# Side-chain swaps in a minibinder against an AIG2-like protein

The target was a gamma-glutamylcyclotransferase AIG2-like domain-containing protein from Cytophagales.

Target sequence: MEYLFVYGTLLSTFPENPFRLFLEKNTQFVGEAFTYGKLFLVDYYPGLIPNNHHENHKVFGEIVNFNGSLDILAYLDEYEDFNSNDISNSLYIRELKECFLLENNKSFNCHTYIYNKNVDNLKFLTNGRFILR

Starting binder, 65 residues: MTEEEAFETGRRVKRGELTVAEFVEILREARGDREVFMMPLHFYMRKYGSKLPPRIEEFVREARQ

The target site combined a nonpolar patch around Pro18, Phe19 and Tyr75 with an acidic stretch from Glu78 to Asp81 and a loop bearing Tyr44 and Tyr45. The binder faced it mainly with helices 1 and 3. All structures and outcomes here are computed predictions, untested by experiment.

## K14L

The K14L variant was predicted to bind far more weakly than the starting design. In helix 1, binder Lys14 had formed salt bridges with target Glu78 and Asp81 and a hydrogen bond to the Glu78 backbone. A leucine side chain can do neither, and the binder could no longer be placed reliably.

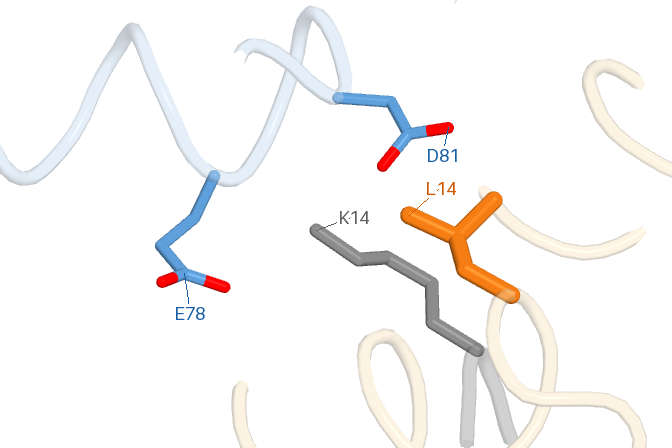
K14L beside target Glu78 and Asp81, with the old side chain gray, the new one orange and target residues blue. In every panel, a dashed line is a polar contact in that particular model; the text follows the consensus of the predictions, so the two can differ.

## R46V

Variant R46V showed a large loss in predicted affinity. In helix 3, binder Arg46 had rested against target Tyr45 and Tyr79, hydrogen-bonded to the Tyr79 backbone and paired with Glu80. Valine lacks both the reach and the charge, which probably explains why no convincing complex emerged.

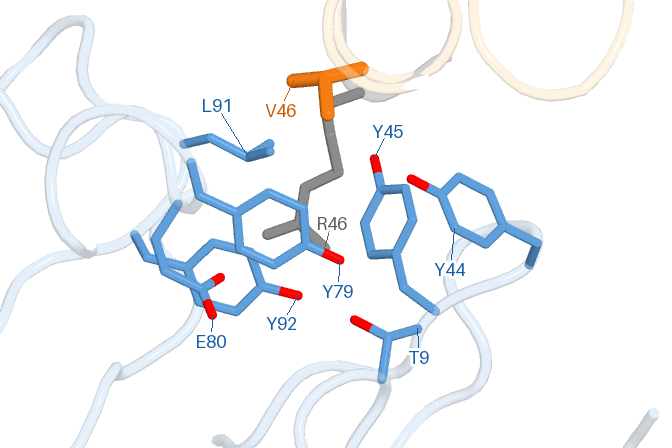
R46V laid onto the earlier design's pose, near target Tyr45, Tyr79 and Glu80.

## E3F

Computationally, the binder carrying E3F bound far more favorably than the running best. Binder Glu3 had made no lasting contact, whereas phenylalanine settled against target Phe19, Phe22 and Tyr75. Covering this aromatic patch apparently outweighed losses elsewhere, including the contacts of binder His42 and Phe43 with target Phe19. E3F was carried forward.

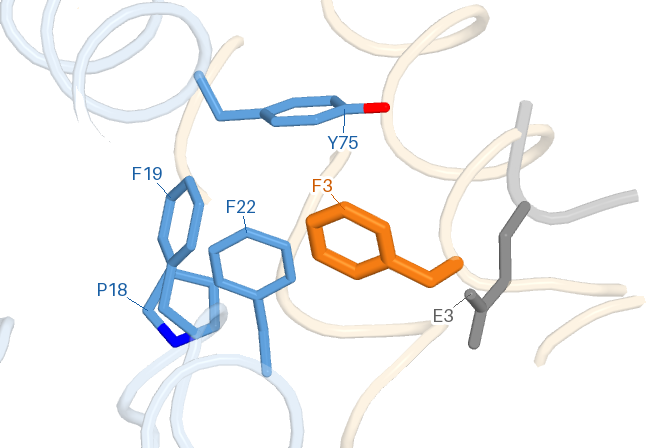
E3F with target Pro18, Phe19, Phe22 and Tyr75.

## F3D and R64E

The prediction was that F3D with R64E greatly weakened binding. Binder Asp3 gave up the aromatic patch. In helix 4, binder Arg64 had formed a salt bridge with target Glu16, which the like-charged glutamate could not keep. Either loss could have driven the result.

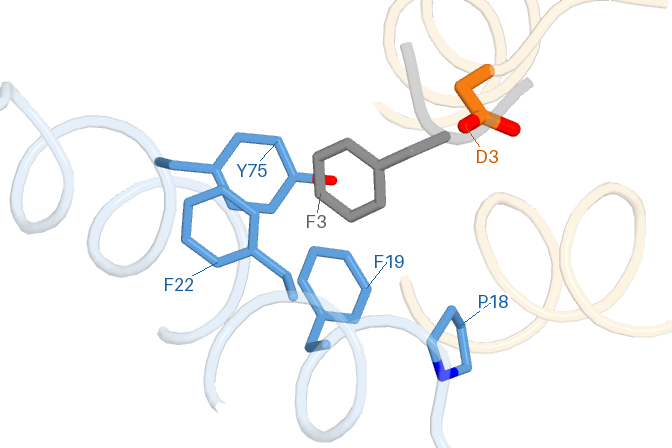
F3D with target Phe19, Phe22 and Tyr75.

## E35D and M38F

Against the running best, the variant with E35D and M38F was predicted to bind more tightly. The shorter binder Asp35 kept the salt bridge to target Arg20 and the contact with Leu21. Binder Phe38 lay against target Glu16 but lost methionine's contact with Pro18, while binder His42 moved its hydrogen bond from the backbone of target Glu16 to its side chain. These small shifts offered no clear explanation, and both swaps were kept.

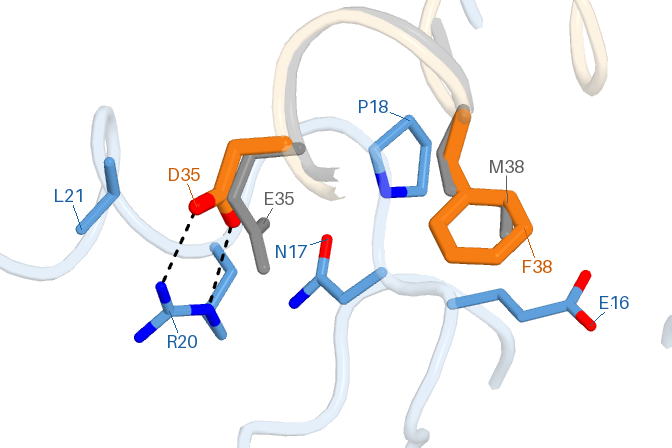
E35D and M38F with target Glu16, Pro18, Arg20 and Leu21.

## K14A

Variant K14A suffered a large drop in computed affinity. Alanine reached neither target Glu78 nor Asp81, both partners of the lysine. Since small and large nonpolar replacements had both fared badly, the missing charged group was the likely cause.

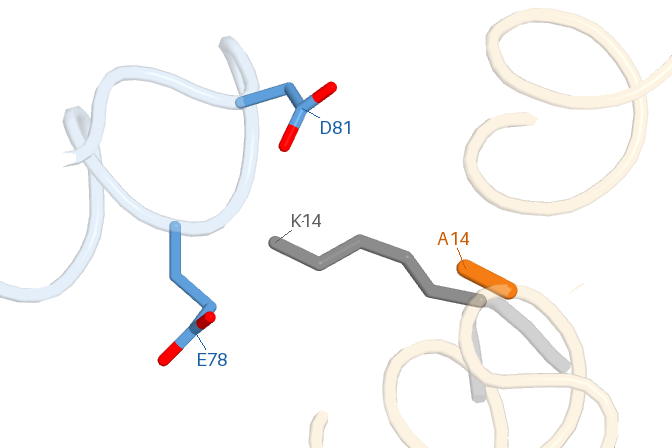
K14A with target Glu78 and Asp81.

## F7K and H42R

As modelled, the binder carrying F7K and H42R bound far less favorably than the running best. Binder Phe7 had lain against target Phe19, Tyr75 and Glu78. Binder His42 had fitted among target Phe14, Glu16, Pro18 and Tyr44. Long cationic chains may have suited these ring positions poorly, but the variant had no dependable bound structure and the two effects could not be separated.

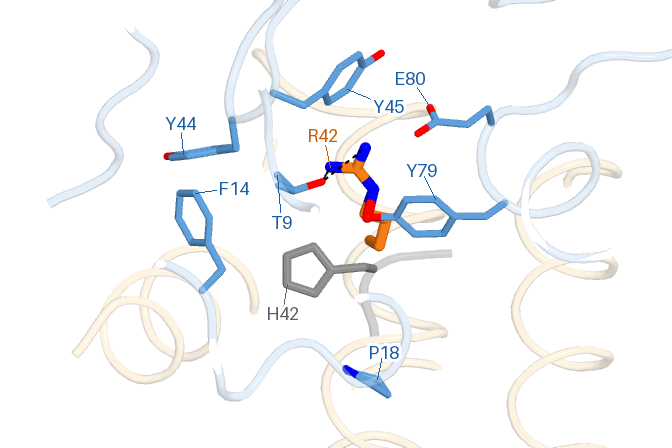
H42R with target Phe14, Pro18, Tyr44 and Tyr79.

## F3Y and R64A

Together, F3Y and R64A were predicted to weaken binding sharply. Binder Tyr3 hydrogen-bonded to the backbone of target Pro18 and stayed against Phe22, but left Phe19 and Tyr75. Binder Ala64 lost the salt bridge to target Glu16. The new hydrogen bond seemingly could not repay the combined losses.

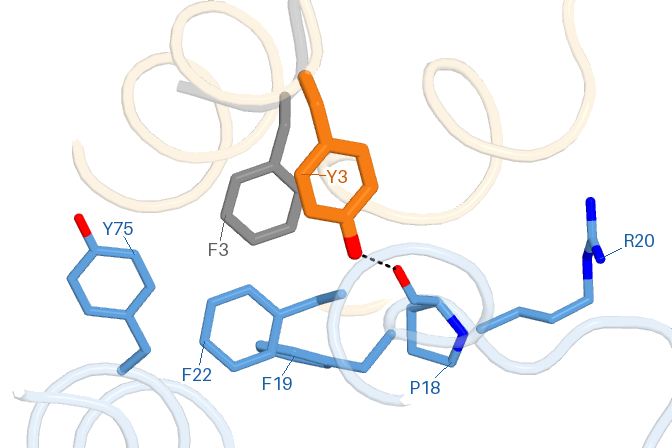
F3Y with target Pro18, Phe19, Phe22 and Tyr75.

## R64K

The R64K variant was predicted to bind more weakly than the running best. Lysine kept the salt bridge with target Glu16 but not arginine's close packing against it, and binder His42 also lost its packing there. Charge alone appeared insufficient, perhaps because arginine's flat guanidinium group offers more surface.

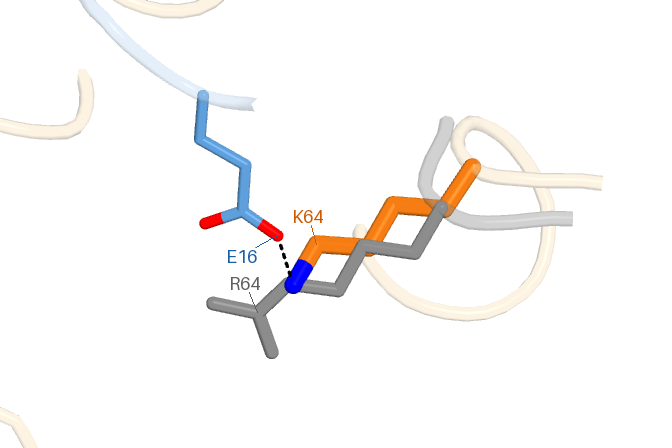
R64K with target Glu16.

## D35L and M39W

The variant with D35L and M39W showed a large loss in predicted affinity, and its position on the target was uncertain. Leucine removed the charge that had paired binder Asp35 with target Arg20. Tryptophan may also have been too bulky where the flexible binder Met39 had met target Pro18 and Phe19.

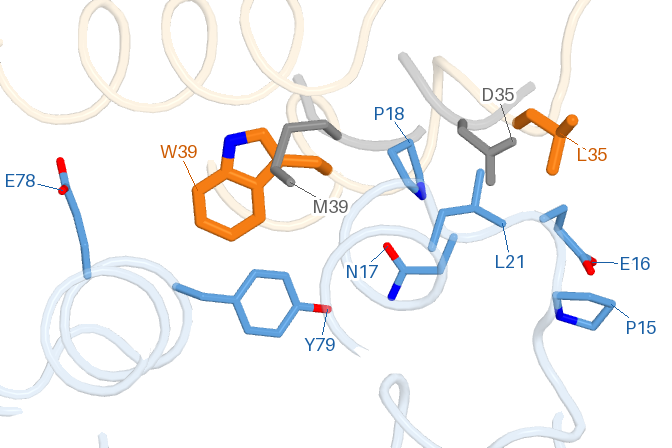
M39W and D35L with target Pro18, Leu21 and Tyr79.

## P40V and F59V

Computationally, the binder carrying P40V and F59V bound more favorably than the running best. Neither position made steady contact with the target, before or after. Elsewhere, binder Glu4 gained contact with target Tyr75, binder Arg34 with the target Pro15 backbone, and binder Asp35 with target Pro18, while binder His42 left target Phe14 and Glu16. Removing a proline from helix 3 or shrinking a side chain in helix 4 may have adjusted the fit indirectly. Both swaps were carried forward.

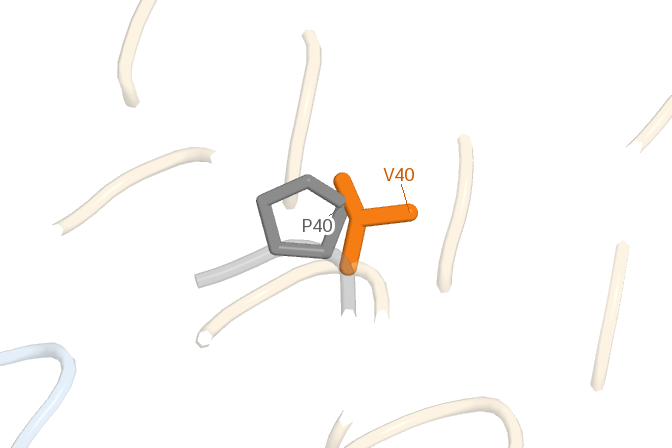
P40V, with no target residue near enough to be drawn.

## R34F

The prediction was that R34F weakened binding. Binder Arg34 had donated a hydrogen bond to the backbone of target Pro15, whereas phenylalanine leaned on target Glu16. A nonpolar ring was probably a poorer match for this polar part of the loop.

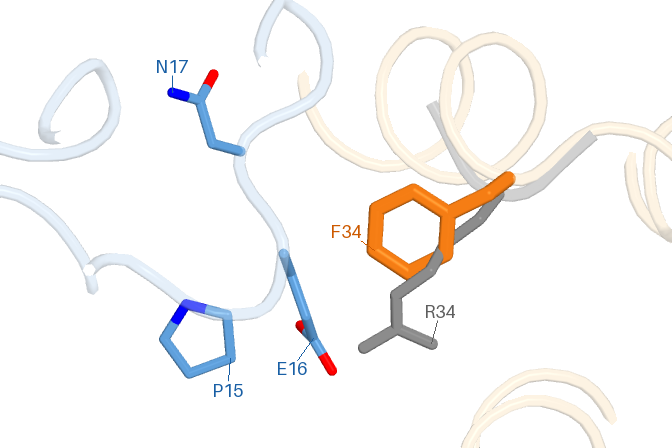
R34F with target Pro15, Glu16 and Asn17.

## E4G and F43Y

Compared with the running best, the variant with E4G and F43Y was modelled as a weaker binder. Binder Tyr43 touched target Tyr79 as phenylalanine had, but binder Gly4 lost both packing and a hydrogen bond with target Tyr75. That loss and glycine's low helix propensity were plausible causes, though a cost from the added hydroxyl could not be excluded.

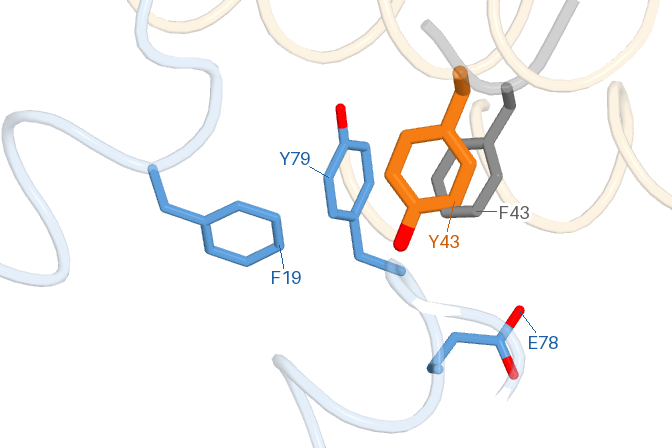
F43Y with target Phe19, Glu78 and Tyr79.

## R34I and F38M

The variant with R34I and F38M lost predicted affinity. Binder Met38 still met target Glu16, but binder Ile34 could not hydrogen-bond to target Pro15, and binder Asp35 lost its bonds to the target backbone at Arg20 and Leu21. The result was consistent with R34F, although the return to methionine may have contributed.

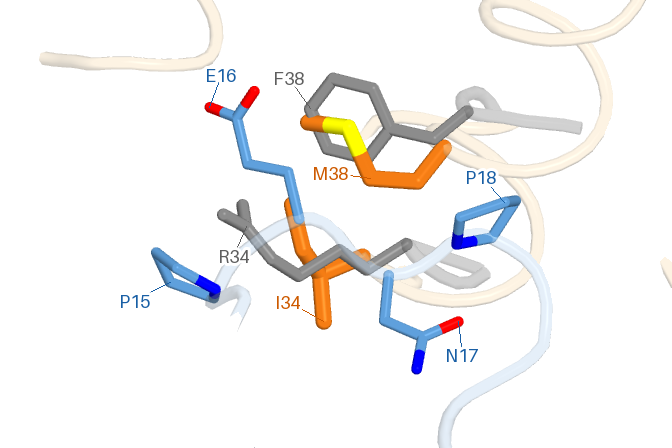
F38M and R34I with target Pro15, Glu16, Asn17 and Pro18.

## K14Q and R46M

As modelled, the binder carrying K14Q and R46M bound far less favorably than the running best. Binder Gln14 only grazed target Asp81. Binder Met46 lay against target Tyr45, Glu80 and Leu91, without arginine's salt bridge or hydrogen bonds. Long neutral side chains thus seemed poor substitutes for positive ones along the acidic stretch.

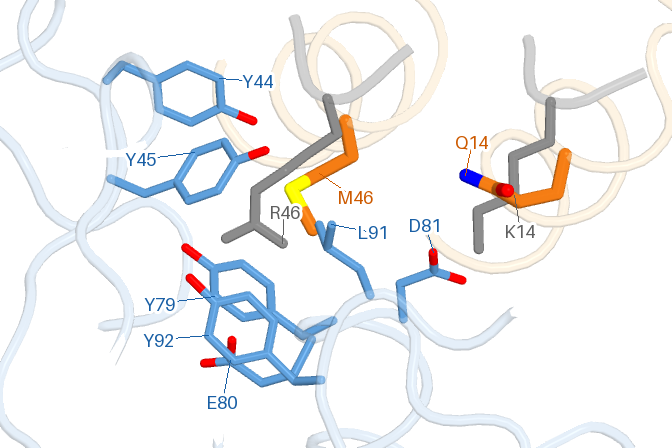
R46M and K14Q with target Tyr45, Glu80, Asp81 and Leu91.

## D35N and M45L

D35N with M45L was predicted to weaken binding greatly. Binder Asp35 had paired with target Arg20 and hydrogen-bonded to the backbone of Arg20 and Leu21, whereas the similarly sized asparagine only brushed this region. Binder Leu45 kept contact with target Tyr44, but binder His42 and Arg46 lost their hydrogen bonds to it. The missing charge was a likely cause, though neither swap was tried alone.

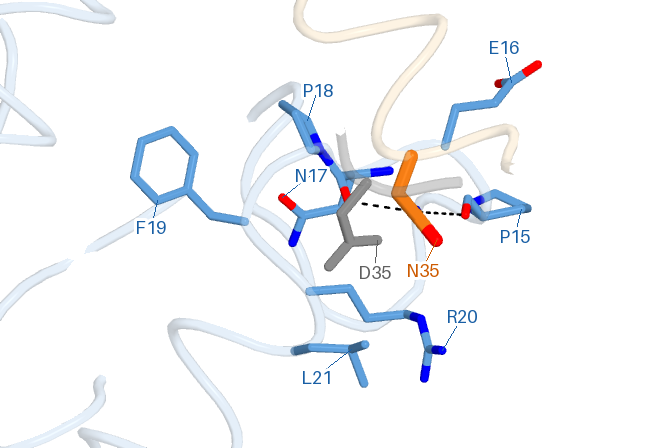
D35N with target Asn17, Pro18, Arg20 and Leu21.

## F7E and D35A

The variant with F7E and D35A was predicted to bind far more weakly than the running best, and it yielded no trustworthy arrangement of the two chains. Glutamate put a negative charge where binder Phe7 had faced the target's aromatic patch and Glu78. Alanine removed the carboxylate that had held target Arg20. Both changes were plausibly costly.

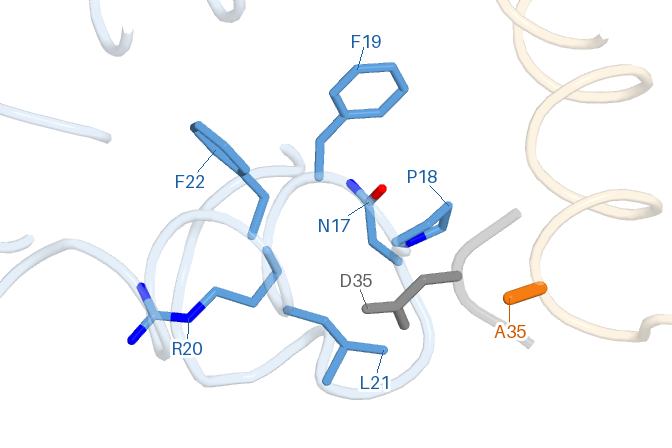
D35A with target Pro18, Arg20 and Leu21.

## K14F

Variant K14F showed a steep fall in computed affinity. The ring reached target Asp81 but could not form a salt bridge, and binder Asp35 lost its hydrogen bonds to the target backbone. Alongside K14L and K14A, this suggested that bulk could not replace the positive charge.

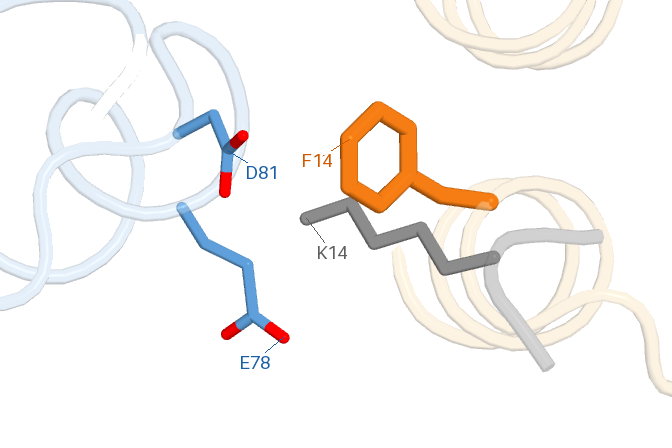
K14F with target Glu78 and Asp81.

## F3Y and M45K

Computationally, the binder carrying F3Y and M45K bound less favorably than the running best. Binder Tyr3 again bonded to the target Pro18 backbone and left Tyr75, this time keeping both Phe19 and Phe22. Binder Lys45 stayed against target Tyr44, while binder His42 lost its packing with target Pro18 and Tyr44. Either swap could have loosened the fit.

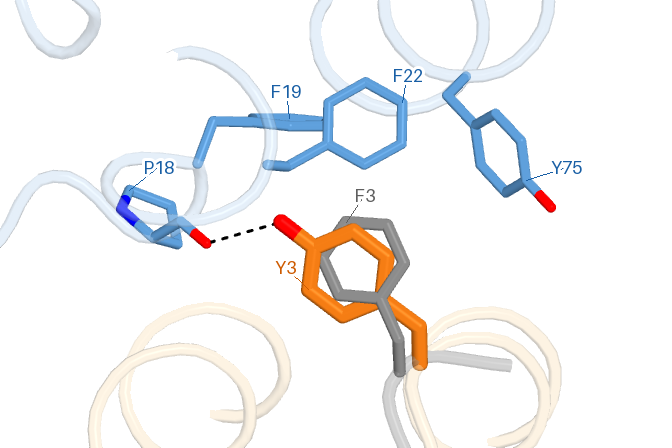
F3Y with target Pro18, Phe19, Phe22 and Tyr75.

## The design with E3F, E35D, M38F, P40V and F59V

The best design overall carried these five swaps and was predicted to bind far better than the start, with a confidently modelled interface.

Final sequence: MTFEEAFETGRRVKRGELTVAEFVEILREARGDRDVFFMVLHFYMRKYGSKLPPRIEEVVREARQ

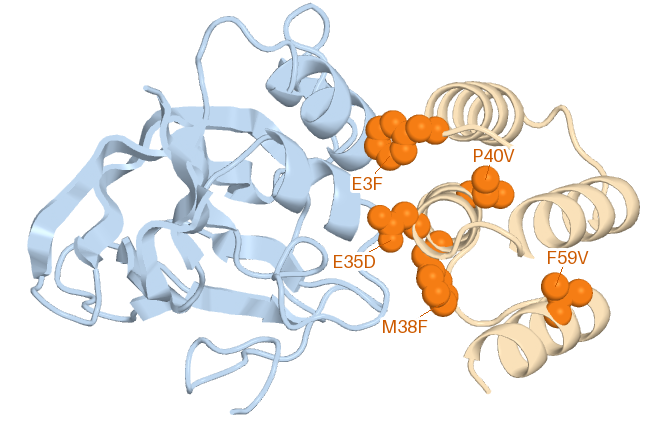
The final complex, with the target pale blue, the binder pale orange and side chains that differ from the start as orange spheres.

## What the predictions favored

On binder helix 1, the predictions favored phenylalanine at positions 3 and 7, together covering target Phe19, Phe22 and Tyr75. Along the acidic stretch they favored long positive side chains, with binder Lys14 meeting target Asp81 and binder Arg46 meeting target Glu80. Single swaps gave the strongest support to binder Phe3, Lys14 and Arg46.

Across the site, they favored binder Asp35 against target Arg20, binder Arg34 at the target Pro15 backbone, and arginine over lysine at binder position 64, opposite target Glu16. Binder Met39, His42 and Met45 filled the surface around target Pro18, Tyr44 and Tyr79, though like Asp35 they were changed only in paired swaps. Binder Phe38, Val40 and Val59 also arrived in pairs, the valines presumably acting through the fold.

The changes to avoid were those that neutralized the salt bridges, put charge on the aromatic patch or made binder position 34 nonpolar. Even close substitutes, such as tyrosine at binder position 3 or asparagine at 35, appeared only in variants predicted to bind more weakly.